The starting design was a 63-residue minibinder with three helices, modelled against a transposase IS200-like domain-containing protein from Rhodobacterales.

Target sequence: MTDLPAPSRFFAYFAVTLRLADASSDLLIRRIPVLRDCVALARLHTGIEIDTATVLPAEMHFLCRMMPGEEPGAALRLIRDSFTRHAADGRPAWDTESPVSRVHGPAIEARRRFILAAPVRAGLVRDAADWPYSSLHHRGANRRDLVVA

Starting binder: MSEESEATPEFREALRRLREINRRKEERGEAGPGTPLRLSPEKLAQLLGVTIEELEEMEREAR

This is the structural model for those sequences.
């Protein structure tokens, strides 16, 4: 966990899942540099901040923060659409549903752990620490790949 | 890393310019952490590679 989370009294937290339409794809992993740029665009345009993230081959899960009174929808649309436009010639499609749940202060730490465990739940590894594409491995200066605190 | 794994040079350059604009605003106290740039519809459409009309259709879906 980073040392610099924003105080919860100034931010609203949301847990998000974005899924590619092709569940057998590994495109999110193959094009992580594009995904990073798409998230950067969303952060600049909307002010969304990513607290914790895990990227799986065809879906990503994250906990994000928004300024009070704002919701992440515009940022999520921007991430999906820019990835579709820039990730590959085939213009990958996304699942039409992007689950979003507001997360309140008492549940934040449990949600962080849940997000980091996604590769274990997906059967990709037996230990979350063995999955390289998560905030578990991107602390401090290395977090620009997925998440910046 | 192959060129296949990166966004186009145009997208990446536009992002570099936007990051610099944001950094200068923060240094001047005109924006705080998490403060959006709120790009114009024209600039956003350019970065997405869509027309303004397509962007408007996409925004209707997001609502």
């Amino acid at each position: 966990m980073t040392d610099l989370p924003a105080p919860s009294r100034f931010f609203a937290y949301f847990a998000v899942t974005l899924r590619l339409a092709d569940a057998s794809s590994d495109l999110l992993i193959r094009r992580i540099p594009v995904l990073r740029d798409c998230v950067a665009l969303a952060r600049l345009h909307t002010g969304i901040e990513i607290d914790t993230a895990t990227v799986l081959p065809a879906e990503m899960h994250f906990l994000c923060r928004m300024m009070p009174g704002e919701e992440p929808g515009a940022a999520l649309r921007l991430i999906r659409d820019s990835f579709t436009r820039h990730a590959a010639d085939g213009r990958p499609a996304w699942d039409t549903e992007s689950p979003v749940s507001r997360v309140h202060g008492p549940a934040i730490e449990a949600r962080r752990r849940f997000i980091l465990a996604a590769p274990v739940r997906a059967g990709l590894v037996r230990d979350a620490a063995d999955w390289p594409y998560s905030s578990l491995h991107h602390r401090g200066a290395n977090r620009r790949d997925l998440v910046v605190a | 890393m192959s060129e296949e794994s990166e966004a186009t040079p145009e997208f990446r350059e536009a992002l570099r310019r936007l990051r610099e604009i944001n950094r200068r605003k923060e240094e001047r106290g005109e924006a705080g952490p998490g403060t959006p740039l709120r790009l114009s519809p024209e600039k956003l459409a350019q970065l997405l590679g869509v027309t303004i009309e397509e962007l408007e259709e996409m925004e209707r879906e997001a609502r």

The binder's opening loop and first helix lay along the target's helical stretch from R31 to L44. A long binder loop made backbone hydrogen bonds with target L44 and H45, while the second and third helices met the target's helical surface from R77 to H86.

All structures and shifts in binding described here were computed, not measured. Each mutant was built from the best design so far and compared with it.

## Mutant 1: positions 4 and 37

The first mutant changed E to Y at position 4 and L to T at position 37, both in loops. Binder E4 had a backbone hydrogen bond to target R31, and binder L37 rested against target L44, bonded backbone to backbone. When introduced into this binder, the pair was predicted to impair binding, and it was dropped. No reliable pose emerged. Threonine may have covered target L44 less well, but either change could have been responsible.

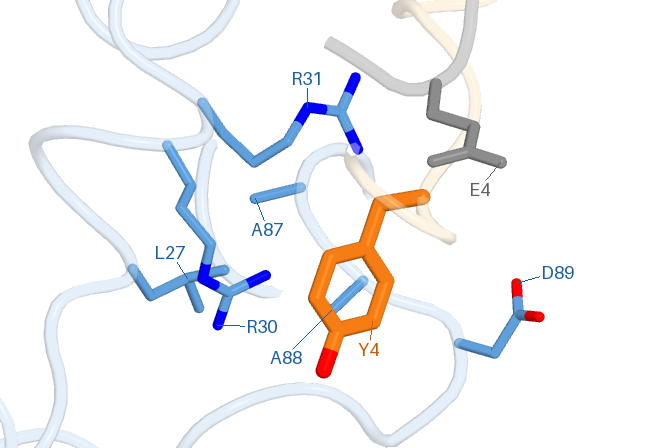
E to Y at position 4, with the old side chain gray, the new one orange, and target residues including R30 and R31 blue. The close-ups each come from a single predicted structure, whose polar contacts are dashed; the text counts only contacts that most of the models share.

## Mutant 2: position 7

Changing A to S at position 7 replaced a loop alanine that touched target V34. Carrying serine, the binder was expected to attach more firmly, and the change was kept. S7 formed a hydrogen bond to target D37, and binder E6 settled against target P33. The hydroxyl probably helped by giving the carboxylate a partner while adding little bulk.

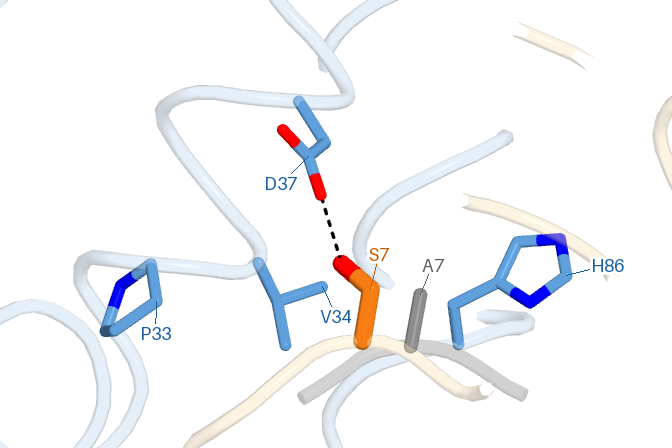
A to S at position 7, with target P33, V34, D37 and H86.

## Mutant 3: positions 5 and 15

Next came S to Y at position 5 and L to Y at position 15. Loop residue S5 had touched target P33, and L15, in the first helix, lay against target D37 and L41. For this mutant, predicted association was strongly disfavored relative to the best design so far. The binder could not be placed with confidence. The large rings may have crowded the interface, though their effects were not separated.

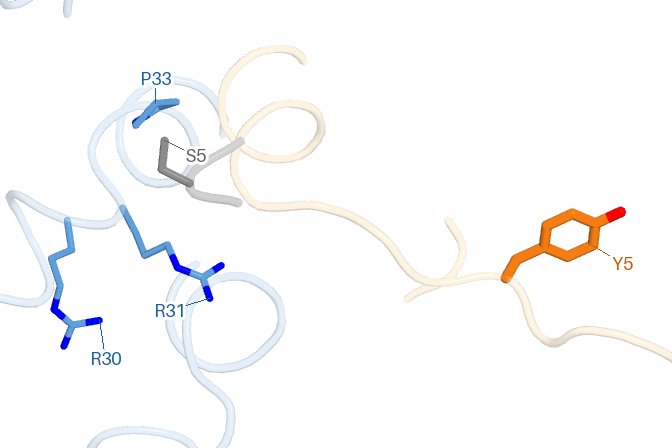
S to Y at position 5, laid onto the earlier pose, with target R30, R31 and P33.

## Mutant 4: position 7

Changing S to L at position 7 removed the hydroxyl that bonded to target D37. In this binder, leucine was predicted to impair binding severely, so serine stayed. There was no dependable pose to inspect, but a bulky, greasy side chain plausibly fitted badly where the smaller alanine and serine had sat.

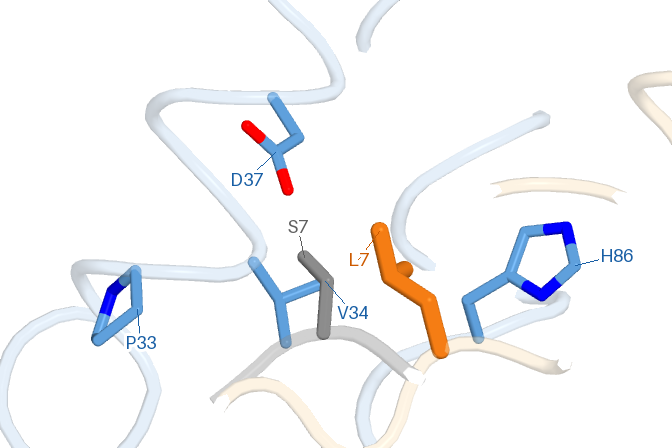
S to L at position 7, with target P33, V34, D37 and H86.

## Mutant 5: position 59

In the third helix, E to D at position 59 shortened an acidic residue that had no lasting contact with the target. With aspartate, the binder was expected to attach more firmly, and D59 was carried forward. It found no consistent partner either, so the contacts did not explain the gain.

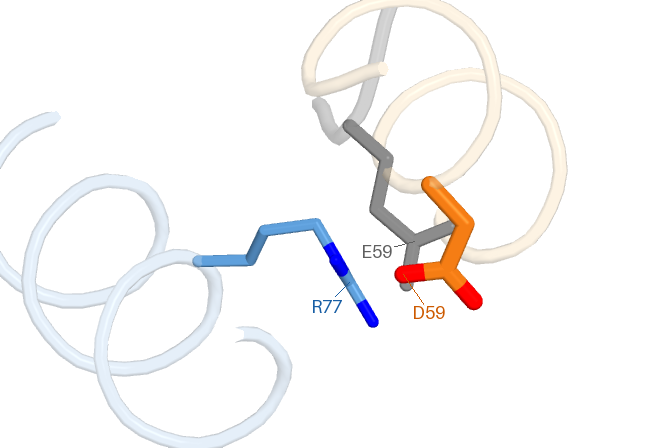
E to D at position 59, with target R77 and the old binder laid onto the new pose.

## Mutant 6: position 36

In the long loop, P to K at position 36 replaced a proline resting on target T46. For the lysine mutant, modelled association was disfavored relative to the best design so far. K36 still touched T46 and added a salt bridge with target E70. Proline restricts the backbone, and its hold on the loop's shape may have been worth more than the new charge pair.

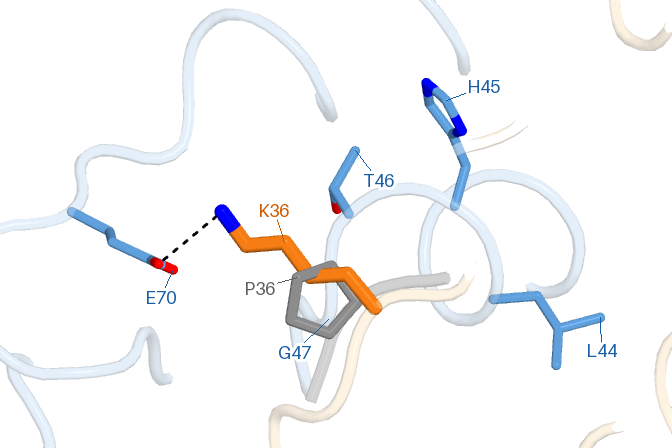
P to K at position 36, with target T46, G47 and E70.

## Mutant 7: position 15

Changing L to E at position 15 altered the first helix where it met target D37 and L41. Once introduced, glutamate was predicted to impair binding greatly, and the mutant had no convincing pose. A likely reason was that it gave up nonpolar contact with L41 while bringing a negative charge close to D37.

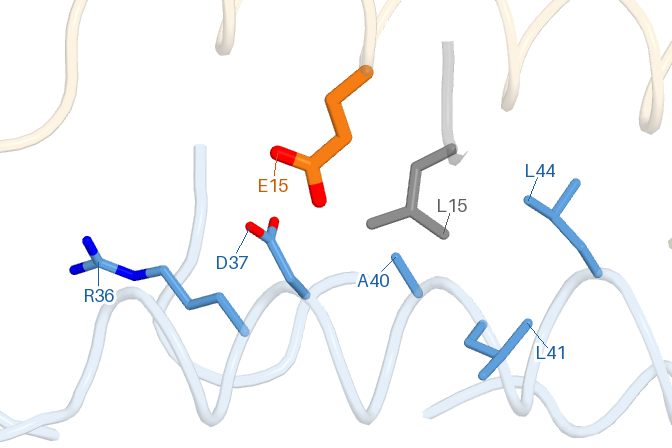
L to E at position 15, laid onto the earlier pose, with target D37, A40 and L41.

## Mutant 8: positions 47 and 62

This mutant combined L to M at position 47 with A to S at position 62. L47, in the second helix, had a backbone hydrogen bond to target H86, and A62, in the tail, touched target R77. Carrying both changes, the binder was expected to hold on more firmly, and both were kept. The earlier contacts survived, and M47 also reached target L41. Flexible methionine may have fitted that surface better, but neither change was tested alone.

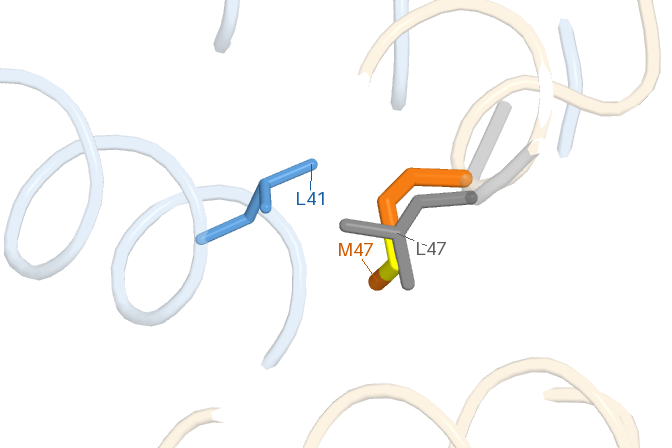
L to M at position 47, with target L41.

## Mutant 9: position 5

Changing S to E at position 5 replaced a loop residue that touched target P33 and had a backbone hydrogen bond to target R31. The mutant's predicted association was on par with the best design so far, which kept its serine. E5 retained the bond but lost P33, while binder L48 gained contact with target D81. A bond made through the backbone probably depended little on the side chain.

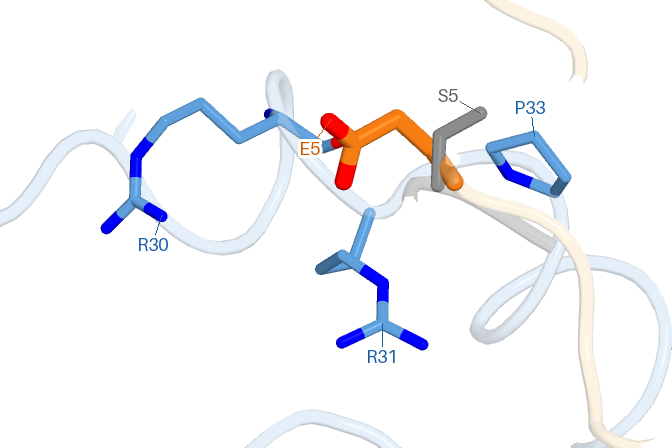
S to E at position 5, with target R30, R31 and P33.

## Mutant 10: positions 39 and 59

Here L to I at position 39 came with D to E at position 59. Loop residue L39 leaned on target H45 and made a backbone hydrogen bond to it, while binder D59 now sat near the like charge of target D81. Introduced together, the changes were predicted to impair binding. I39 kept both interactions, E59 had no regular partner, and binder L44 picked up target L41. These contacts offered no clear reason for the loss.

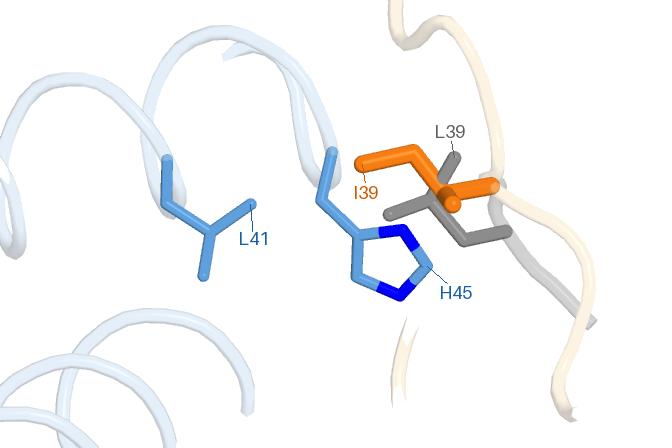
L to I at position 39, with target L41 and H45.

## Mutant 11: position 59

The change of D to E at position 59 then came alone, again replacing the aspartate near target D81. Carrying it, the binder was expected to attach about as firmly as before, and D59 stayed. E59 made no persistent contact. This suggested that isoleucine, which branches closer to the backbone than leucine, had caused the previous loss. It also showed that aspartate's earlier advantage did not hold in every background.

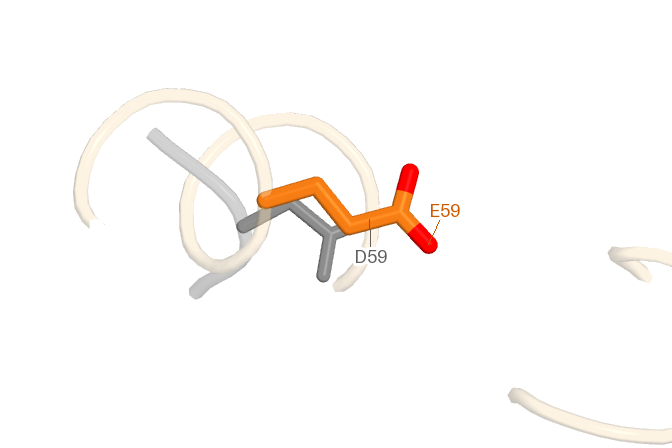
D to E at position 59, with no target residue near enough to draw.

## Mutant 12: positions 15 and 44

This mutant changed L to F at position 15 and L to F at position 44. Binder L15 had met target D37 and L41, and binder L44, in the second helix, sat against target H45 and L78. With both phenylalanines, computed association was heavily disfavored relative to the best design so far. No trustworthy pose was found. Both sites remained hydrophobic, so size or shape was the likely problem at one or both.

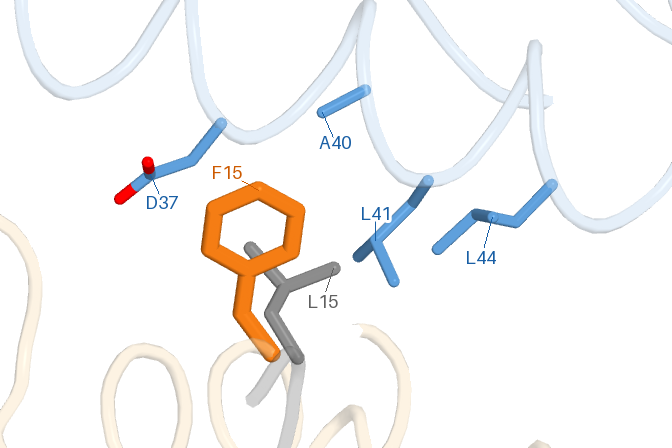
L to F at position 15, with target D37, A40, L41 and L44.

## Mutant 13: position 33

Changing P to M at position 33 replaced a loop proline that only grazed target P7, F11, E49 and M67. In this binder, methionine was predicted to have essentially no effect on binding, and it was not kept. M33 did nestle against target F11 and E49, but the added contact may have been offset by a looser loop.

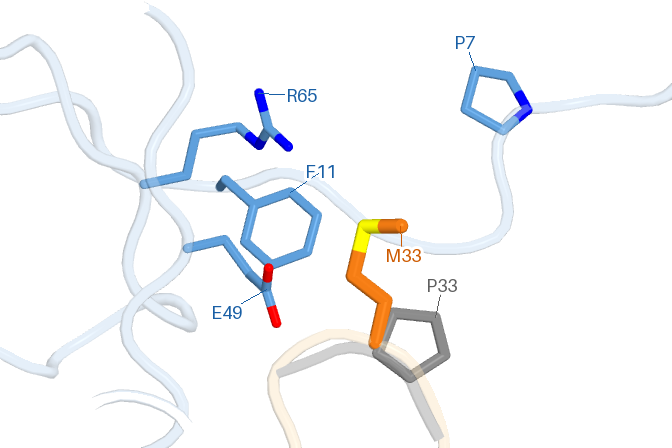
P to M at position 33, with target P7, F11, E49 and R65.

## Mutant 14: position 47

Changing M to F at position 47 replaced the methionine that touched target L41 and had a backbone hydrogen bond to target H86. With phenylalanine, the binder was expected to attach far less firmly. F47 lost both interactions and merely brushed H86, and binder V50 came away from target R85. The rigid ring probably could not fit a space that accepted leucine and methionine.

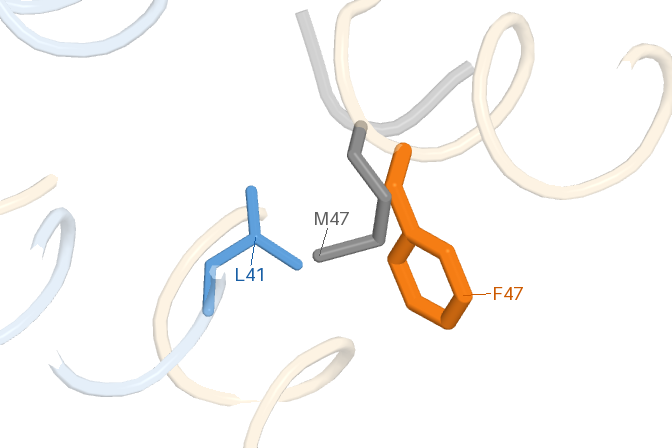
M to F at position 47, with target L41.

## Mutant 15: position 7

The change of S to L at position 7 returned, now in a binder with M47, D59 and S62. Serine had still been bonded to target D37. For this mutant, predicted association was strongly disfavored relative to the best design so far. L7 only skimmed target H86. Binder S5 and E6 lost their bonds to target R31, and S5 left target P33, although binder L15 gained target A40. Leucine's bulk seemed to dislodge the opening loop.

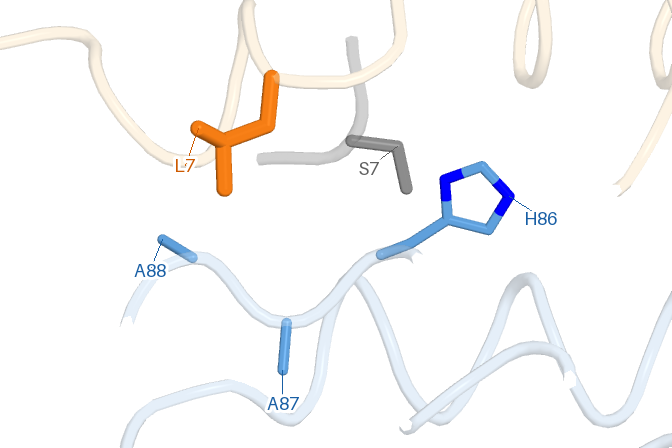
S to L at position 7, with target H86, A87 and A88 and the old binder laid onto the new pose.

## Mutant 16: positions 37 and 44

Here L to I at position 37 accompanied L to V at position 44. Binder L37 had touched target L44 and paired with its backbone, while binder L44 lay against target H45 and L78. When introduced together, the changes were predicted to impair binding.

I37 preserved its contacts, but V44 scarcely reached its partners. Binder N22, L48 and S62 lost target L44, L78 and R77 respectively, while binder P36 gained target G47 and binder L48 gained target D81. Valine may have been too short, though isoleucine could also have contributed.

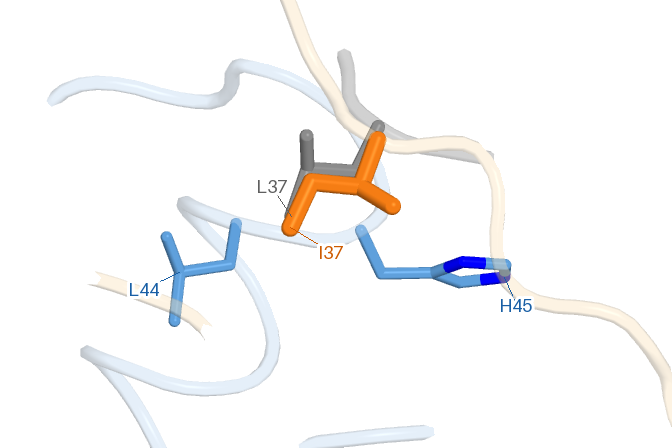
L to I at position 37, with target L44 and H45.

## Mutant 17: position 36

Changing P to R at position 36 replaced the loop proline beside target T46. Carrying arginine, the binder was expected to attach much less firmly, and its placement was uncertain. As with lysine, the loop may have missed proline's stiffness or been poorly suited to a long, positive side chain.

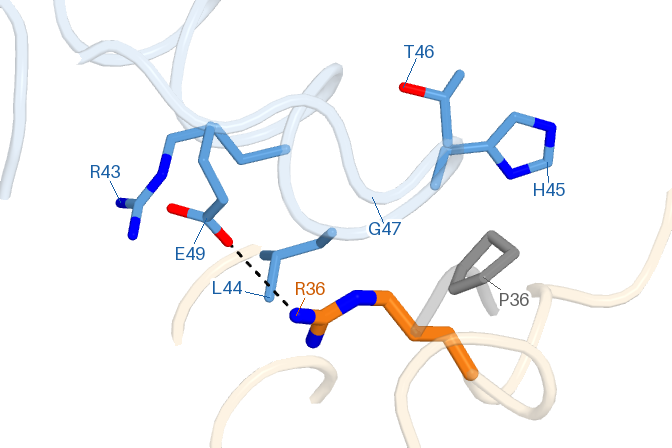
P to R at position 36, with target R43, T46, G47 and E49.

## Mutant 18: positions 11 and 48

This mutant changed F to L at position 11 and L to K at position 48. In the first helix, binder F11 had covered target D37, L41 and H86. In the second, L48 touched target L78 and S82 and made a backbone hydrogen bond to target R85. For this pair, modelled association was sharply disfavored relative to the best design so far.

The binder took a different pose, with L11 missing target L41 and K48 lying against target M67. A smaller side chain and a charge on a nonpolar patch could each have unseated it.

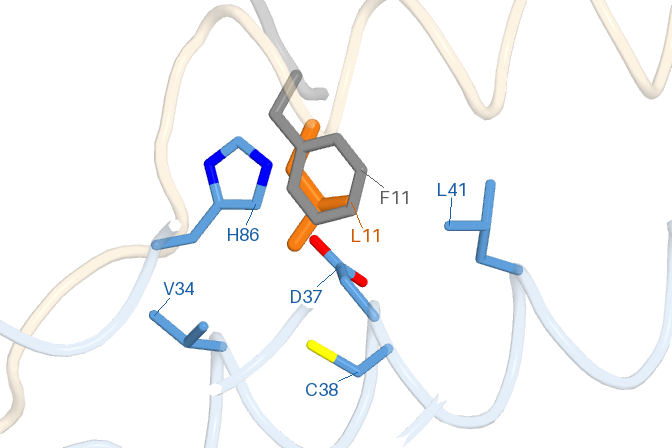
F to L at position 11, with target D37, L41 and H86.

## Mutant 19: position 19

In the first helix, R to L at position 19 replaced an arginine in faint contact with target D37, A40 and L44. Placed in this binder, leucine was predicted to leave binding about the same, so arginine stayed. L19 rested on target L44, and binder L15 gained target A40. Extra packing here apparently added little.

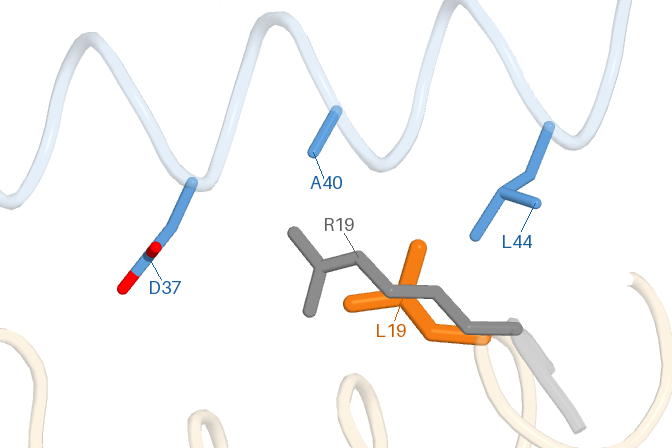
R to L at position 19, with target D37, A40 and L44.

## The resulting design

The best design overall carried A to S at position 7, L to M at position 47, E to D at position 59 and A to S at position 62. It was predicted to bind far better than the start, with a confidently modelled interface.

Final binder: MSEESESTPEFREALRRLREINRRKEERGEAGPGTPLRLSPEKLAQMLGVTIEELEEMDRESR

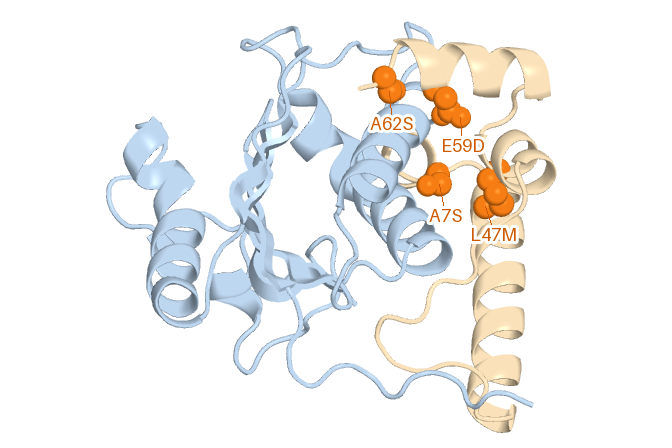
The final complex, with the target pale blue, the binder pale orange and the changed side chains as orange spheres.

For this target, the predictions favored a closely fitted hydrophobic core: binder F11, L15 and M47 around target L41, and binder L44 and L48 against target L78. Around it, they favored a small hydrogen-bond donor at position 7 facing target D37, an opening loop bonded to target R31, and proline at position 36. Binder L37, R38 and L39 held target L44 and H45 through backbone bonds, with R38 adding a salt bridge to target E70.

The predictions argued most clearly against bulk at binder position 7, negative charge at 15, long positive side chains at 36 and an aromatic ring at 47. Less directly, paired changes cautioned against rings at 15 and 44, side chains that branch near the backbone at 37, 39 and 44, a smaller residue at 11 and charge at 48. Preserving the fit of this core appeared to matter more than adding contacts at positions such as 19 and 33.